Target: tail assembly chaperone

Target sequence: MADIIINGTSYPLKFGMKFLREVNKRNVVPVEGMKGVTENVGMKWMIAELMDNSVEALADAIFTANKTESPRLTLPEIDEFLDSEETDIDGVFNDVIGFLEKANATKRLVQDMKDMVAKKKAEMELEDEII

Starting nanobody (VHH), numbered sequentially along the chain: QVQLVESGGGLVQPGGSLRLSCVASGFTISRYDMNWFRQAPGKEREFVAGVIGIVNLKYYADSVKGRFTVSRDDAKNTVYLQMNSLKPEDTGVYYCKRDEKGGDPDLWGQGTQVTVSS

Backbone model:
Amino acid sequence: MADIIINGTSYPLKFGMKFLREVNKRNVVPVEGMKGVTENVGMKWMIAELMDNSVEALADAIFTANKTESPRLTLPEIDEFLDSEETDIDGVFNDVIGFLEKANATKRLVQDMKDMVAKKKAEMELEDEII
Amino acid sequence: QVQLVESGGGLVQPGGSLRLSCVASGFTISRYDMNWFRQAPGKEREFVAGVIGIVNLKYYADSVKGRFTVSRDDAKNTVYLQMNSLKPEDTGVYYCKRDEKGGDPDLWGQGTQVTVSS
């Protein structure tokens, strides 16, 4: 069970199919080579932003994952929590990414994206040596 | 006609910051993987940072991770490199590169000079 503790209160977070569908619709791209076909890629974009330390993506992930749960968080409450100097922001990133890594709806996508980063970085480092 | 034009280089003190821009013309940057490379005098060109276009996923050389941030503004067809906590070792000419894809060859910009010196 995923949650976040804010001011001593546990707020459940659910990274399930409803979360996945809602986030995915936020970004749509055409499928290359297939005229008139599009793909929902919002979940990929959110994962990419989280891996790039976007605090806006962090707030959005928390808010969206809490929407279906009780007690509810408001976006101002999340913003205040993330603004606080007492908050371990790196820890919050690690927790949220960790929840995505464990959830059936998102875990393969997170791993696939980590694998893409590792592969591409290795490829670019080999081009260094050849250039 | 396709091209990449880098800008934003300059002279900066150690610990300072610079933001480089790479403006693309003649193609849509979000459809390609875009990279920054740098070359110090007398050294081989080395990878710095990049973005996988279709998923907007970023990756960094170990020497710059945590200090540099690559980003993309699709509306301006521009890739950025935000360089913080600059060190003398970061000195060099910084090049923007579009990786080959689907018969389109690698494309390089002309570079912008970054000098980190007291």
């Amino acid at each position: 069970m995923a949650d976040i503790i804010i001011n001593g209160t546990s707020y459940p977070l659910k990274f399930g199919m409803k979360f996945l569908r809602e986030v995915n619709k936020r970004n749509v791209v055409p499928v290359e080579g297939m005229k008139g076909v599009t793909e929902n890629v919002g979940m990929k974009w959110m994962i990419a932003e989280l891996m790039d330390n976007s605090v806006e993506a962090l707030a959005d992930a928390i808010f969206t994952a809490n929407k279906t749960e009780s007690p509810r968080l408001t976006l101002p409450e999340i913003d205040e929590f993330l603004d606080s100097e007492e908050t371990d922001i790196d820890g919050v990133f690690n927790d949220v990414i960790g929840f995505l890594e464990k959830a059936n709806a998102t875990k393969r996508l997170v791993q696939d994206m980590k694998d893409m980063v590792a592969k591409k970085k290795a490829e670019m480092e080999l081009e260094d040596e050849i250039i | 006609q396709v091209q990449l034009v880098e800008s934003g280089g300059g002279l900066v003190q150690p610990g300072g910051s610079l933001r480089l821009s790479c403006v693309a013309s003649g193609f849509t940057i979000s459809r390609y993987d875009m990279n920054w490379f740098r070359q110090a005098p007398g050294k081989e060109r080395e990878f710095v940072a990049g973005v996988i276009g279709i998923v907007n996923l970023k990756y960094y050389a170990d020497s710059v991770k945590g200090r540099f941030t690559v980003s993309r503004d699709d509306a301006k067809n521009t890739v950025y490199l935000q360089m913080n906590s600059l060190k003398p070792e970061d000195t060099g000419v910084y090049y923007c590169k579009r990786d080959e894809k689907g018969g389109d060859p690698d494309l390089w910009g002309q570079g912008t000079q970054v000098t980190v010196s007291s």

The structures and binding outcomes described here were all predicted by computation, not measured.

## Variant 1: L57D/Y59I/K97R

L57D/Y59I/K97R was predicted to bind far worse than the starting design. In the binder's CDR2, L57 had nestled among target A48, M51, M113 and V117, and Y59 had lain against target K120. K97 in CDR3 had formed a salt bridge with target E127. The variant could not be placed reliably. Burying a carboxylate in a hydrophobic patch was a plausible cause, but that change was not tested alone.

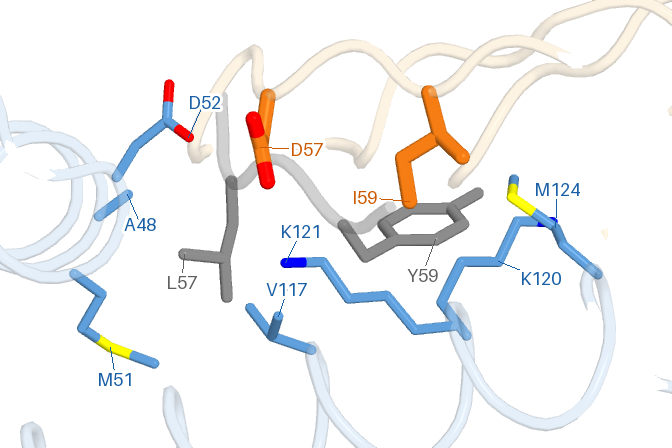
L57D and Y59I are shown near target A48, M51, V117 and K120, with old side chains gray, new ones orange and target residues blue. Here and below, any dashes link polar atoms that lie close in one sampled model; only those that persist from model to model count as bonds in the text.

## Variant 2: I52S/D99Y/K101R

The calculation strongly disfavored I52S/D99Y/K101R. Binder I52 had packed against target M116 and K120, while binder D99 and K101 had paired with target K120 and E32, respectively. No dependable binding mode emerged. Serine offers less nonpolar surface and tyrosine lacks aspartate's charge, so either loss may have contributed.

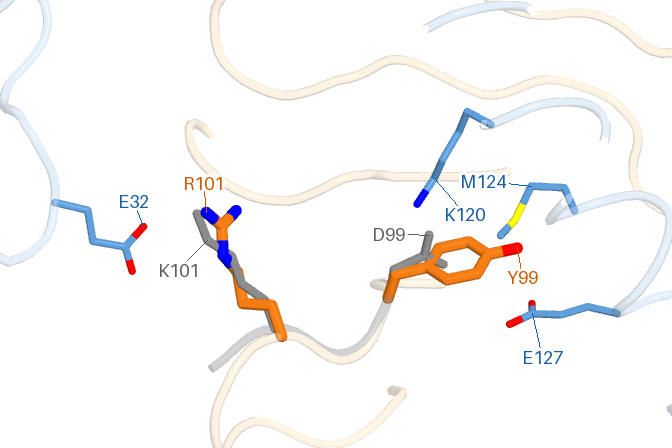
D99Y and K101R are overlaid on the earlier design's pose beside target E32, K120, M124 and E127.

## Variant 3: L57F/Y59L

With L57F/Y59L, the modelled interface deteriorated sharply. The binder's position became uncertain even though both new side chains were hydrophobic. Phenylalanine may have crowded the patch around target A48 and V117, or leucine may have been a poor substitute for the ring against target K120.

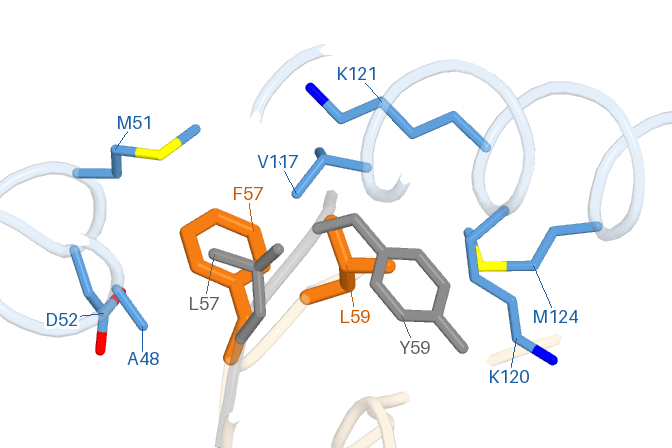
L57F and Y59L are shown with target A48, M51, V117 and K120.

## Variant 4: Y59D

Y59D alone was far inferior by the score. An acid near target K120 might seem complementary, yet the complex no longer had a trustworthy arrangement. This suggested that tyrosine's packing along the lysine mattered more than a possible charge pair.

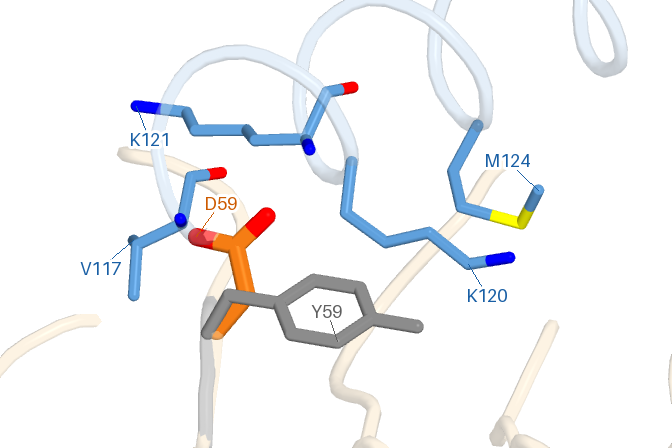
Y59D is superimposed on the earlier design's pose near target V117, K120, K121 and M124.

## Variant 5: I52M/K58P/D104L

I52M/K58P/D104L was expected to hurt binding greatly. Binder I52 had touched target M116 and K120, binder K58 had made a salt bridge with target D52, and binder D104 had no consistent partner. The new contacts could not be established. Proline removes the charge and restricts the backbone, making it a reasonable but unproven suspect.

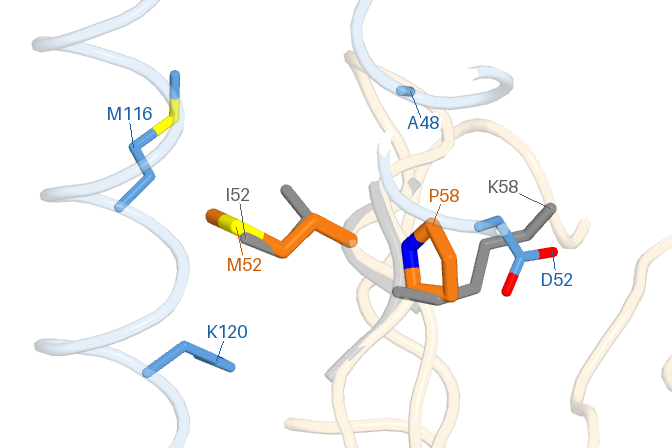
I52M and K58P are laid onto the earlier design's pose beside target D52, M116 and K120.

## Variant 6: Y59T

Y59T was predicted to bind much worse, so the starting design remained the running best. As with aspartate, replacing the ring against target K120 left no convincing complex. Threonine retains a hydroxyl, which suggested that tyrosine's reach and flat surface were the important features.

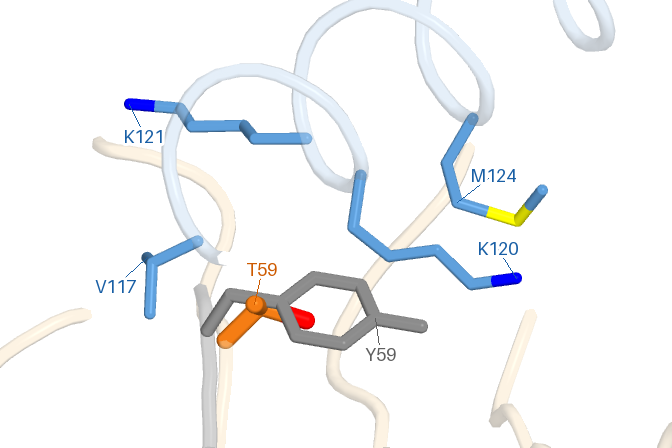
Y59T is shown with target V117, K120, K121 and M124.

## Variant 7: V55I

V55I improved the modelled interface and became the running best. In CDR2, valine had touched target K44; isoleucine kept that contact and also reached target M116. The extra nonpolar packing probably explained the gain, which came despite the loss of a hydrogen bond between binder Y60 and target D52.

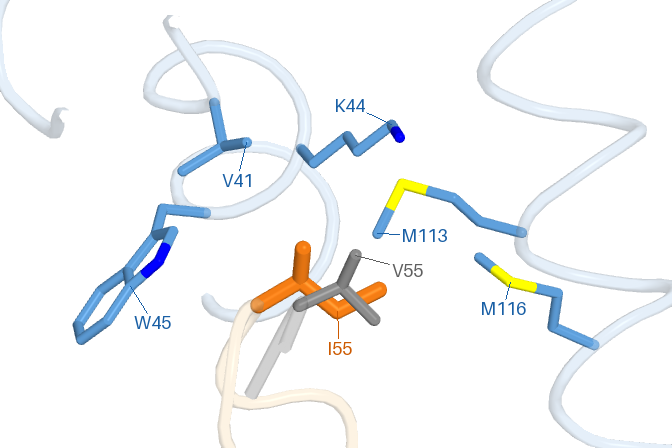
V55I is shown among target V41, K44, W45 and M116.

## Variant 8: I55Y/D106R

I55Y/D106R was favored over the running best by the calculation, and both changes were carried forward. Binder Y55 still met target K44 and M116, adding packing against target V41 and a hydrogen bond to K44. In CDR3, D106 had sat near the like charge of target E127, whereas R106 formed a salt bridge with it. Either the broader packing or the switch from repulsion to attraction could have supplied the benefit.

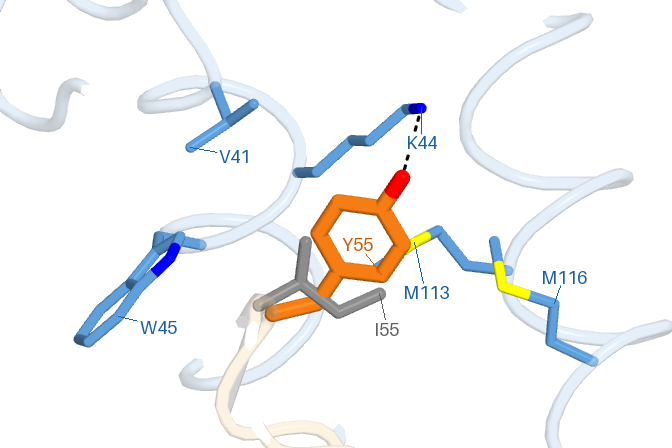
I55Y is shown beside target V41, K44, W45 and M116.

## Variant 9: Y55T/N56V/Y59L

By the score, Y55T/N56V/Y59L was far inferior to the running best. It altered three CDR2 contacts at once: Y55 with target V41, K44 and M116, N56 with target W45, and Y59 with target K120. The binder had no reliable placement. This matched the earlier replacements of binder Y59, although the other two changes may have shared the blame.

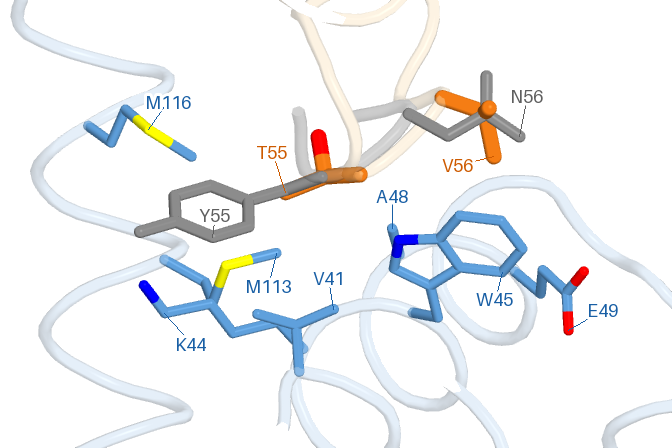
Y55T and N56V are shown near target V41, K44, W45 and M116.

## Variant 10: N56T

The single change N56T was strongly disfavored by the calculation. Binder N56 had rested against target W45, but threonine only grazed it. A new contact between binder Y59 and target K121 did not compensate. The short, branched side chain may have been poorly shaped to reach the indole ring.

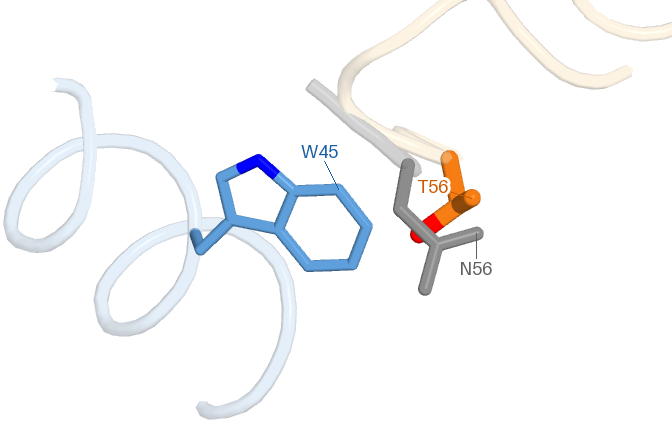
N56T is shown next to target W45.

## Variant 11: I52M/Y55V/N56W

I52M/Y55V/N56W was predicted to bind better and became the running best, with binder R106 retained. Binder M52 kept the contacts with target M116 and K120. The restored binder V55 touched target V41, K44 and W45, giving up tyrosine's hydrogen bond and its reach to target M116. Binder W56 lay against target W45.

Elsewhere, binder Y59 gained packing with target K121. The backbone hydrogen bond from binder I54 to target W45 disappeared, as did the contacts of binder L57 with target M51 and binder W108 with target I131. Packing between the two tryptophans may have outweighed these losses, but no variant isolated it.

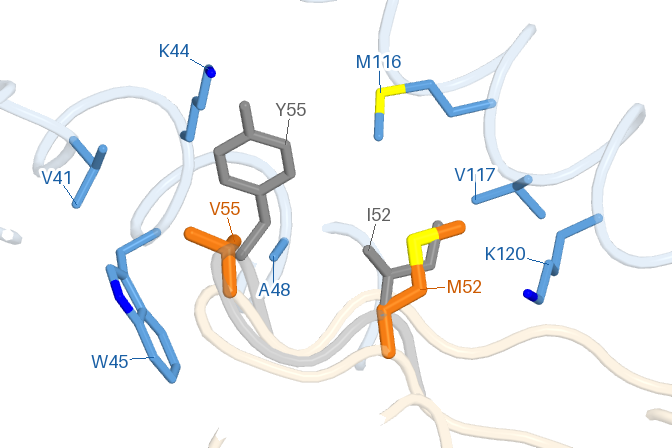
Y55V and I52M are shown with target V41, K44, W45, M116 and K120.

## Variant 12: K58N/D99T

The modelled interface deteriorated severely with K58N/D99T. Neutral residues replaced the binder's salt-bridge partners for target D52 and K120, and binder D99 had also packed against target M124. No credible bound arrangement remained, suggesting that at least one of these charge pairs was important.

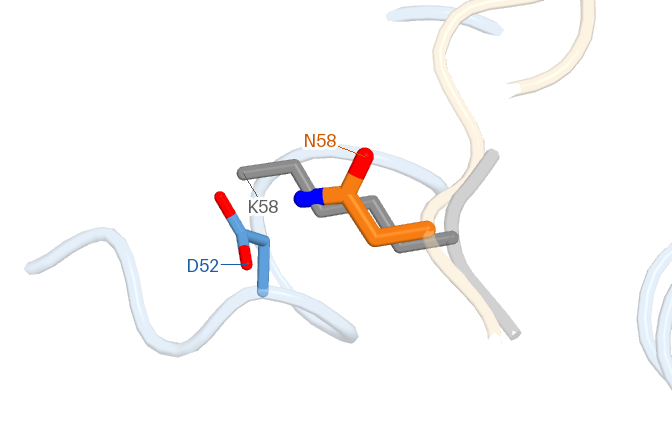
K58N is overlaid on the earlier design's pose next to target D52.

## Variant 13: V55L

V55L was expected to hurt binding. Leucine kept the contacts with target K44 and W45 but lost target V41, while binder F47 gained a backbone hydrogen bond to target D128. Since the equally large isoleucine had helped in an earlier background, shape probably mattered more here than size.

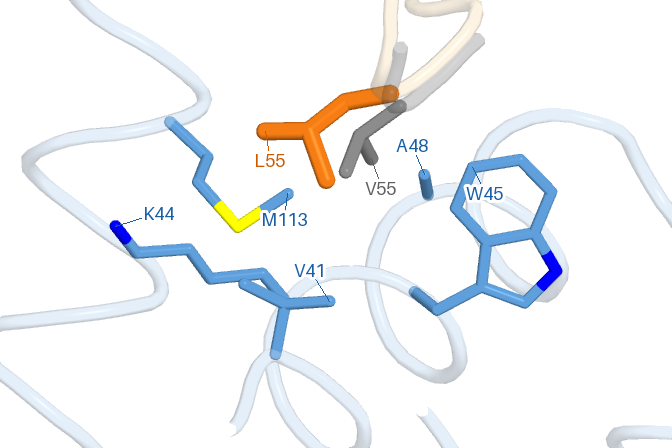
V55L is shown among target V41, K44 and W45.

## Variant 14: R106Y

R106Y left predicted binding about the same and was not kept. Arginine's salt bridge to target E127 gave way to a marginal tyrosine contact. The bridge therefore seemed dispensable, and any earlier benefit from D106R may have come mainly from removing the acid.

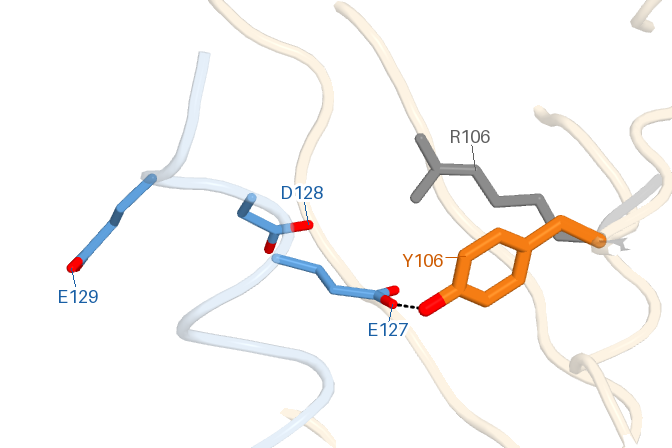
R106Y is shown beside target E127, D128 and E129.

## Variant 15: W56S/K101R/R106K

The calculation disfavored W56S/K101R/R106K. Binder S56 lost tryptophan's packing with target W45 and only brushed target A48. Binder V55 also lost target V41, though binder L57 regained target M51. In CDR3, R101 preserved the salt bridge to target E32, and K106 paired with both target E127 and E129. With the charge pairs intact, the missing aromatic contact was the likeliest explanation, although it was not tested separately.

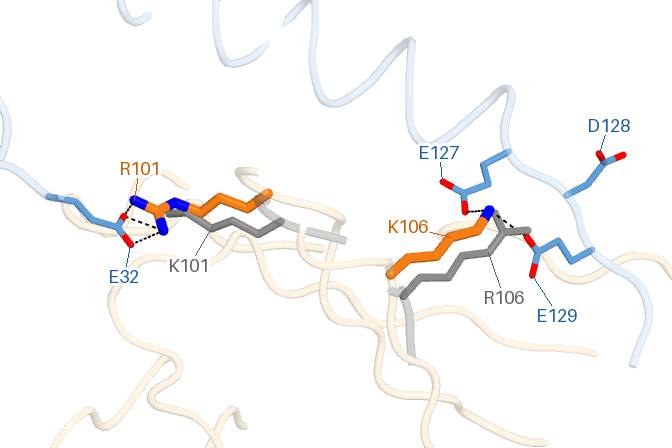
R106K and K101R are shown with target E32, E127 and E129.

## Variant 16: D99E

D99E was roughly level with the running best by the score and was not adopted. Glutamate kept both the salt bridge to target K120 and the packing against target M124, and binder L57 again touched target M51. The position appeared to accept either length of acidic side chain.

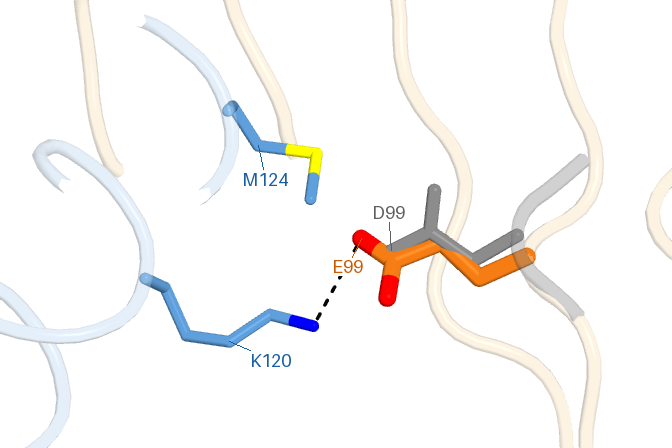
D99E is shown near target K120 and M124.

## Final design and target preferences

The overall best was variant 11, which was predicted to bind far better than the starting design and had a confidently modelled interface. Its net changes were I52M/N56W/D106R, with binder position 55 back at valine.

Final sequence: QVQLVESGGGLVQPGGSLRLSCVASGFTISRYDMNWFRQAPGKEREFVAGVMGIVWLKYYADSVKGRFTVSRDDAKNTVYLQMNSLKPEDTGVYYCKRDEKGGDPRLWGQGTQVTVSS

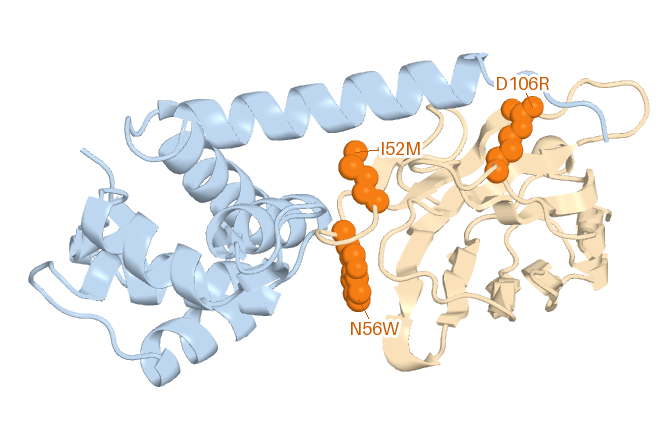
The whole final complex is shown with the target pale blue, the binder pale orange and side chains that differ from the start as orange spheres.

The predictions favored a largely hydrophobic CDR2 against the target's helices. On the binder, that meant methionine or isoleucine at 52 against target M116 and K120, tryptophan at 56 against target W45, leucine at 57 among target A48, M113 and V117, and tyrosine at 59 along target K120 and K121. Binder position 55 was more flexible, with valine, isoleucine and tyrosine each appearing in an improved design.

Around this core, the favored designs kept complementary charges: binder K58 with target D52, binder D33 and an acid at 99 with target K120, binder K97 with target E127, and binder K101 with target E32. At binder position 106, arginine and tyrosine served about equally, and avoiding an acid near target E127 seemed sufficient.

The clearest binder changes to avoid, according to the predictions, were small polar residues at 59, threonine at 56 and leucine at 55. Replacing binder L57, putting serine at 52 or 56, or removing the charge at 58 or 99 was also disfavored, but that evidence came only from combined changes.